# Reading the interface between a minibinder and a HigA antidote

We start with a 68-residue minibinder that lays its first two helices against a mostly helical surface. That surface belongs to our target, the addiction module HigA family antidote from Dyella.

The starting binder: SREELLRTLDRQFEELVRYASAESAPRAAKRIFELIDIAEADGALRPEDVRRAKEKLRRAEAENARRN

The target: MTAIRLDPQFQLDPTQRLRSPGDVLRDDYMLPAAMTATELARRTGLPLRQVRRVIHGEPIDAECAIRFAAVFRTTALYWMVLQVEFDMARERRRHLPGGLGVR

A model of the two together, with the target as the first chain:
Amino acid sequence: MTAIRLDPQFQLDPTQRLRSPGDVLRDDYMLPAAMTATELARRTGLPLRQVRRVIHGEPIDAECAIRFAAVFRTTALYWMVLQVEFDMARERRRHLPGGLGVR
Amino acid sequence: SREELLRTLDRQFEELVRYASAESAPRAAKRIFELIDIAEADGALRPEDVRRAKEKLRRAEAENARRN
Repeated sequence: MTAIRLDPQFQLDPTQRLRSPGDVLRDDYMLPAAMTATELARRTGLPLRQVRRVIHGEPIDAECAIRFAAVFRTTALYWMVLQVEFDMARERRRHLPGGLGVR
Repeated sequence: SREELLRTLDRQFEELVRYASAESAPRAAKRIFELIDIAEADGALRPEDVRRAKEKLRRAEAENARRN
């Protein structure tokens, strides 16, 4: 049983593929399923406001990860890895030449 | 795989020490802690892996605090 698959591309070049979990959620899961934010909120039981904030880059917590996993038939681990890797890539980016800070 | 996850965690600990600000380090540590708990619940890590990872996280957080 495979618990998780990590994209080696994120490990080798973390600055070129900076997608938040919300970006992945929207682009890789919601759009292919023609699912709106309203429908996702209904299916997950999360407030619509929170779903919209996540789509726009707000971090997810373990509860979001569990609920997204149930809707999209992934593991919760998958979503948390995306979040942890995104957070650290942002911190690293703040140290890059040019001084472009990212929240 | 278990091995890949352990490598990811070790990289996260190193990057926490190196890159996290004083303001962001507690939040980053909390999320890594949640990842470890979920990995245990999903069976991706064994109990000894979890104990070791949590100890490493605590050390990384402490080391980050000394540098900031």

On binder helix 1, Q12, E15, L16 and Y19 follow the target from V84 to H95. On helix 2, L35 and I38 cover a hydrophobic patch around target L77 and M80. Every structure and outcome here is a computer prediction, with nothing measured at the bench.

Each round mutates the running best and is compared with it. Mutations are always in the binder, and I will flag the target's residues as we meet them.

## Round 1: A20L/A39S/A44R

Three alanines grow at once. A20, in a loop, grazes target E91, while A39 on helix 2 and A44 in the following loop graze target L77. The predicted consequence is greatly weakened binding.

The binder can no longer be placed with confidence, so we have no new contacts to read. Crowding is plausible, but we cannot say which mutation is responsible.

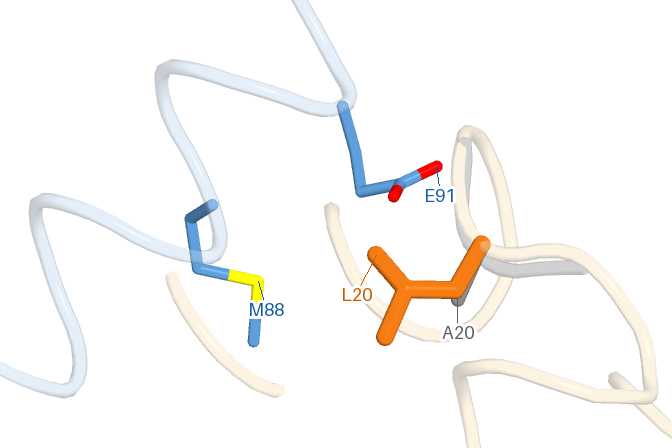
A20L beside target M88 and E91, with the old side chain in gray, the new one in orange and target residues in blue. Only one of the repeated predictions is pictured each time, with dashes for its possible hydrogen bonds; the discussion ignores those that don't recur across predictions.

## Round 2: E15M

E15 lies against target M88 and R92 and forms a salt bridge with that arginine. Checked in silico, E15M looks like a downgrade.

Methionine keeps both neighbors but cannot pair charges, and helix 2 loses contacts from I32 and E34. The acid probably helps hold the binder in register.

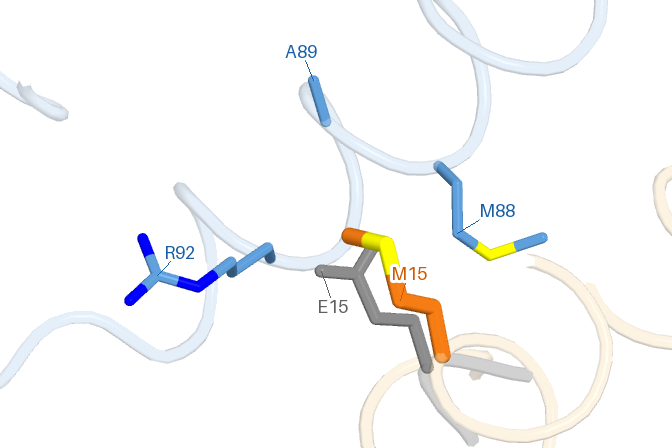
E15M with target M88, A89 and R92.

## Round 3: A39Y

Now A39, at the edge of target L77, changes alone. Relative to the running best, A39Y is predicted to bind far worse.

No reliable pose emerges. A likely reading is that a tyrosine ring needs more room than this part of the interface offers.

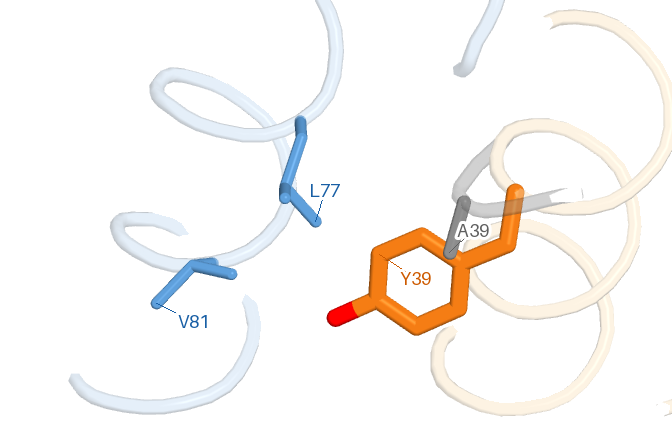
A39Y with target L77 and V81.

## Round 4: R31T

R31, on helix 2, rests against target Q83. Owing to R31T, the modelled complex strengthens, and this becomes the running best.

Threonine keeps target Q83 and adds V84. Its short, branched side chain offers a methyl group, which may suit that valine better than a long, charged arginine does.

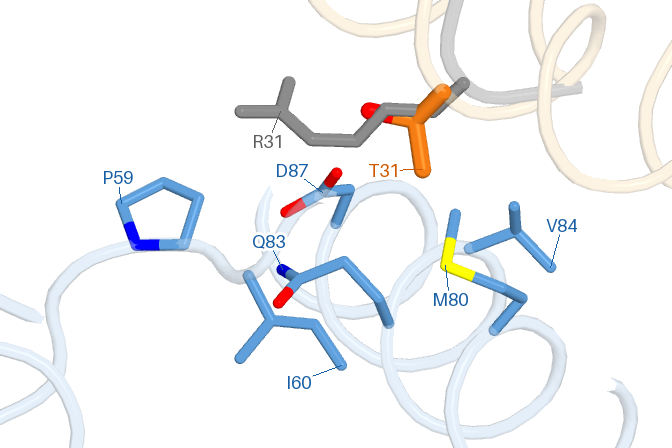
R31T among target M80, Q83, V84 and D87.

## Round 5: S21K/T31R/D42E

Loop residue S21 skims target E91, T31 meets target Q83 and V84, and D42 only brushes target T75, A76 and L77. The computed consequence of changing all three is roughly preserved binding, so we keep the running best.

K21 stays peripheral, and the restored arginine finds target P59 and a salt bridge with D87. E42 settles against target T75 and A76, hydrogen bonding to the backbone of A76 and L77. A gain there may offset the loss of threonine.

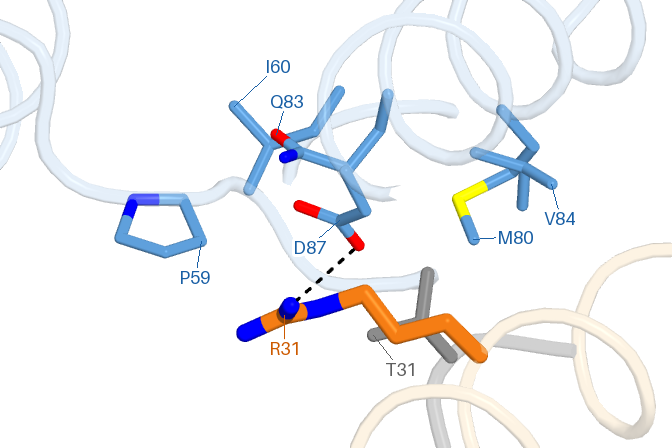
T31R among target P59, Q83, V84 and D87.

## Round 6: Q12W

Q12, on helix 1, touches target V84. Checked in silico, Q12W looks like an upgrade, and we carry it forward.

Tryptophan spreads across target V81, V84 and E85 and hydrogen bonds to that glutamate. An indole combines a broad nonpolar face with a hydrogen bond donor, which seems to match this mixed surface. Elsewhere, binder L5 and L35 give up some contact, while D42 gains a hydrogen bond to the backbone of target L77.

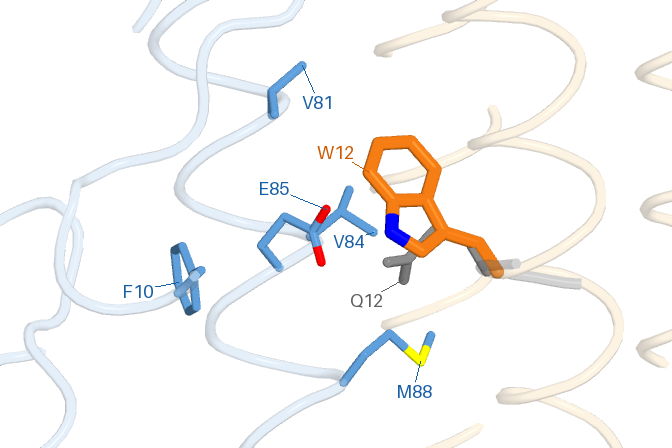
Q12W with target V81, V84, E85 and M88.

## Round 7: Y19I

Y19 lies along target E91, R92 and H95. Relative to the running best, Y19I is expected to bind about the same, and we leave it behind.

Isoleucine keeps only target E91, and binder W12 takes over from L16 against target M88. The ring's wider reach appears dispensable.

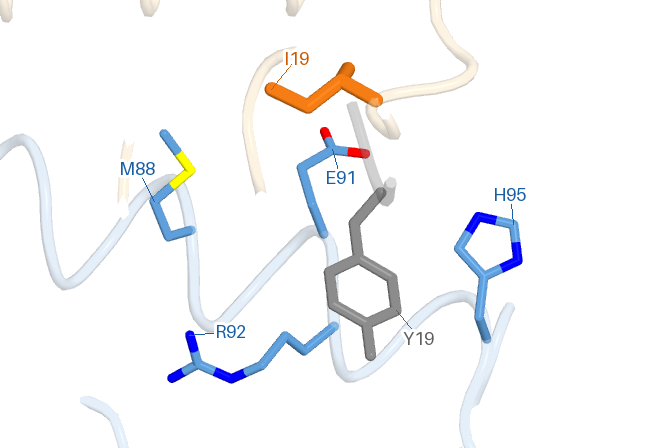
Y19I with target E91, R92 and H95.

## Round 8: T8S/R11M/E34L

T8 grazes target E85, while R11 forms a salt bridge with it and sits near the like charge of target R92. E34 touches target A62 and hydrogen bonds to its backbone. Owing to these mutations, the predicted complex weakens.

S8 and M11 make no lasting contact, and L34 merely skims target M80. Losing polar interactions on both helices may explain the drop, though we cannot divide up the cost.

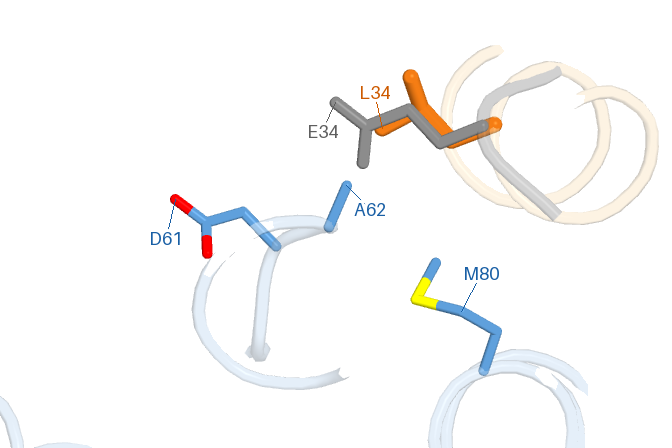
E34L with target D61, A62 and M80.

## Round 9: Y19N/A28I/D42E

Y19 contacts target E91, R92 and H95, A28 hardly reaches target M88, and D42 hydrogen bonds to the backbone of target L77. The predicted consequence is strengthened binding, and all three mutations join the running best.

N19 largely withdraws, while I28 fills in against target D87 and M88. E42, a carbon longer than aspartate, meets target T75 and A76 and bonds to the backbone of A76 and L77. Extra reach from helix 2 is a plausible explanation, but no single mutation can take the credit.

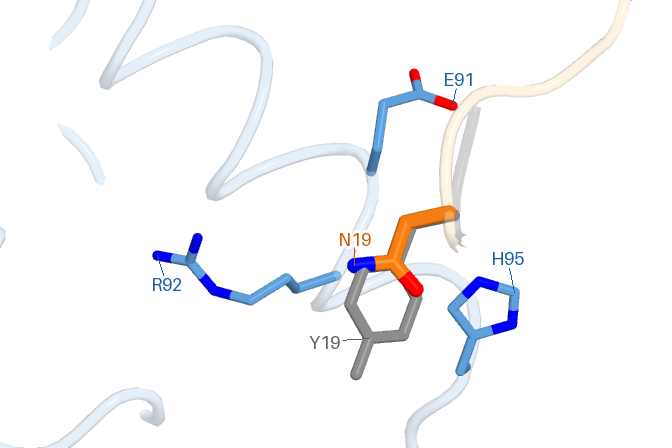
Y19N with target E91, R92 and H95.

## Round 10: R11M/I28L/A44R

R11 pairs with target E85 near R92, I28 touches target D87 and M88, and A44 brushes target L77. Checked in silico, this set looks like a wash, and the running best stands.

M11 loses steady contact, L28 keeps target M88, and R44 leans on target L77. Removing R11 takes away both an attraction and a repulsion, which may roughly cancel.

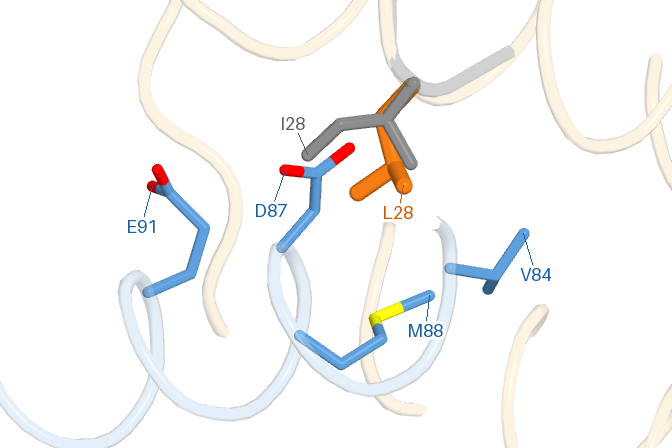
I28L with target V84, D87, M88 and E91.

## Round 11: W12H/N19Y/S24K

W12 now spans target V81, V84, E85 and M88. N19 skims target E91, R92 and H95, and S24 hydrogen bonds to target E91. Relative to the running best, this variant is predicted to bind much the same, so we do not adopt it.

Histidine covers less, but keeps target V84 and the hydrogen bond to E85. Y19 regains its broad contact, and K24 touches target E91 near the like charge of R90. Gains elsewhere may make up for the smaller ring at position 12.

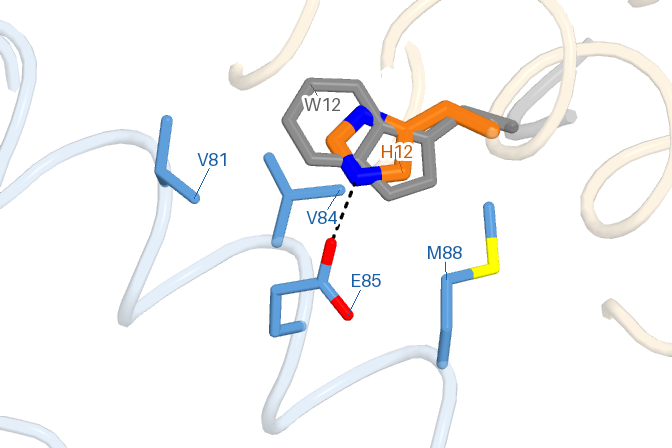
W12H with target V81, V84, E85 and M88.

## Round 12: E34Y

E34 sits against target A62 and bonds to its backbone. With E34Y, the modelled complex holds about as before, and we keep glutamate.

Tyrosine still touches target A62, without the hydrogen bond. That bond therefore seems replaceable, which cautions us against blaming round 8 on its loss alone.

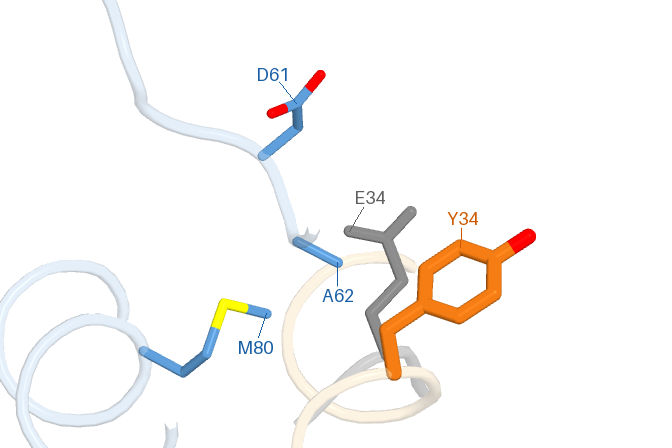
E34Y with target D61, A62 and M80.

## Round 13: N19V/S24A/I38V

N19 lies loosely beside target E91, R92 and H95, S24 bonds to target E91, and I38 nestles among target A62, A76, L77 and M80. The computed consequence is essentially preserved binding, with no change to the running best.

V19 and A24 both touch target E91, V38 retains target A76 and L77, and binder E4 picks up target I4. A smaller hydrophobe at position 38 appears tolerable, at least in this company.

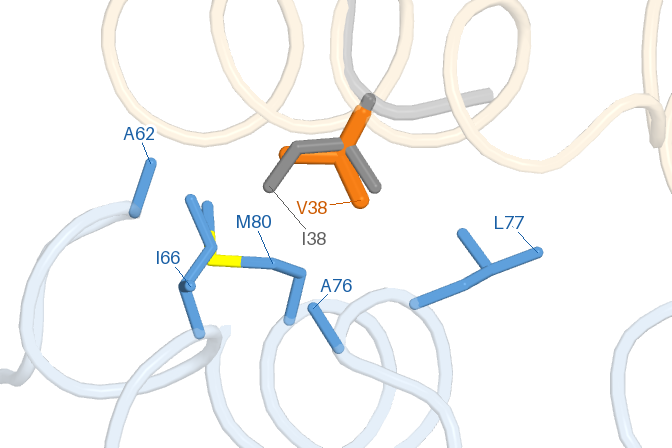
I38V among target A62, A76, L77 and M80.

## Round 14: E15D/E34L/I38S

E15 touches target M88 and pairs with R92, E34 bonds to target A62, and I38 covers target A62, A76, L77 and M80. Checked in silico, the combination looks like a downgrade.

D15 keeps the salt bridge, and L34 touches target A62 without a hydrogen bond. S38 scarcely reaches its patch. Leaving a small polar group over that nonpolar surface is a likely cost, though the other mutations may contribute.

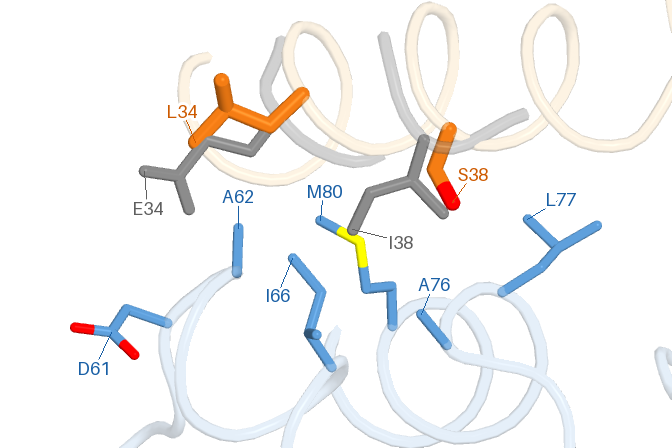
I38S and E34L among target A62, A76, L77 and M80.

## Round 15: E42Q

E42 lies against target T75 and A76 and bonds to the backbone of A76 and L77. Relative to the running best, E42Q is expected to bind about equally, and glutamate stays.

Glutamine fits less closely but keeps those backbone bonds. This suggests that hydrogen bonding matters more here than negative charge.

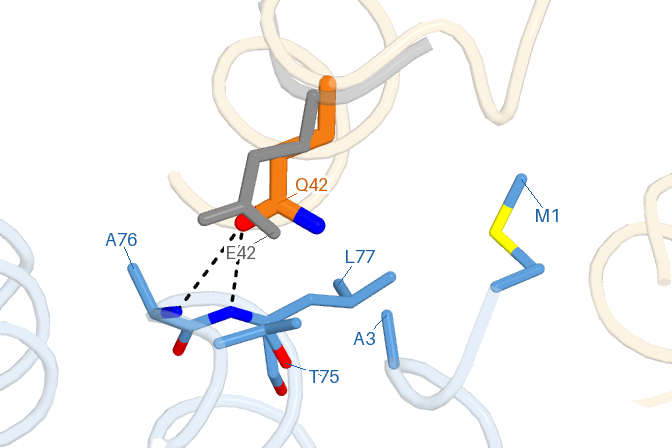
E42Q with target T75, A76 and L77.

## Round 16: S21A

S21 hydrogen bonds to target E91 through its own backbone. With S21A, the predicted complex remains much as it was, and we retain serine.

Alanine makes the same bond, presumably because the serine hydroxyl plays no part in it.

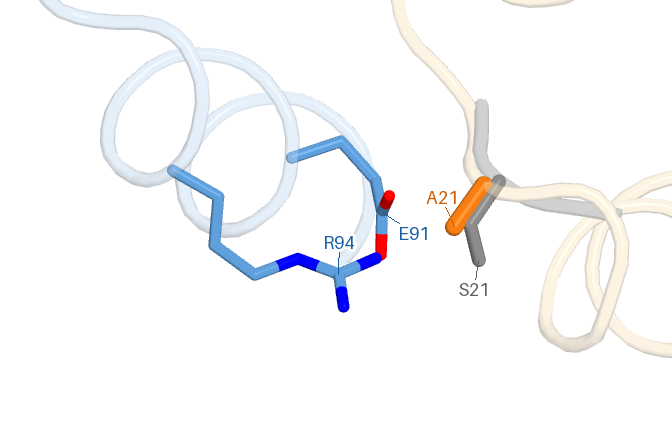
S21A with target E91 and R94.

## Round 17: W12L/R27L/E42Y

W12 covers target V81, V84, E85 and M88. R27 touches target P59 and pairs with D87 near the like charge of R90, while E42 bonds to the backbone of target A76 and L77. The predicted consequence of replacing them is weakened binding.

L12 keeps only target V84 and M88, and L27 has no stable partner. Y42 stays against target T75 and A76 but loses the bond to L77. Each site sheds a polar interaction, so the cost may be shared.

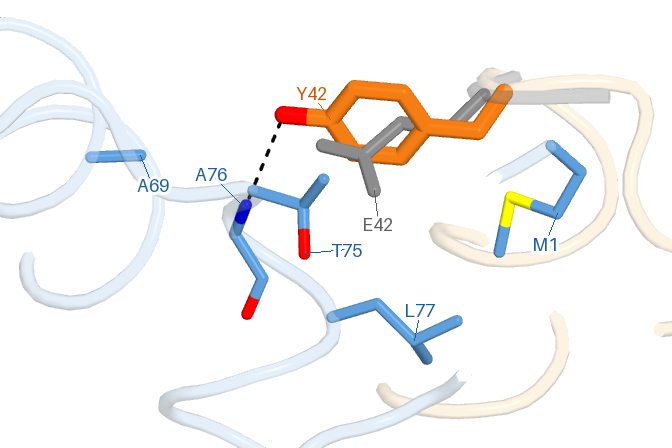
E42Y with target T75, A76 and L77.

## The resulting design: Q12W/Y19N/A28I/R31T/D42E

The best design overall is the one from round 9. It is predicted to bind far better than the start, and its interface is modelled with confidence.

Its sequence: SREELLRTLDRWFEELVRNASAESAPRIAKTIFELIDIAEAEGALRPEDVRRAKEKLRRAEAENARRN

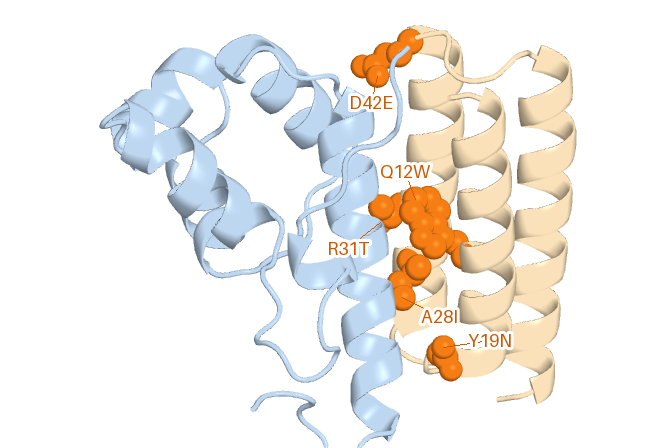
The final complex, with the target in pale blue, the binder in pale orange and side chains that differ from the start as orange spheres.

## What this target wants

The predictions favor nonpolar cover along the target helix from L77 to M88. On the binder, that means a broad ring with a hydrogen bond donor at position 12, compact threonine at 31, and aliphatic side chains at 28 and 38. Binder I32 and L35 complete this face, although neither is varied here.

Around it, they favor an acid at binder position 15 facing target R92, and glutamate or glutamine at 42 reaching the backbone of target A76 and L77. Binder positions 19, 21 and 24 look forgiving, and 34 accepts tyrosine.

They argue most directly against a bulky ring at position 39 and against trading the acid at 15 for a hydrophobe. With less certainty, since these mutations come in groups, they also disfavor serine at 38, leucine at 34, and stripping polar contacts from 12, 27 and 42 together.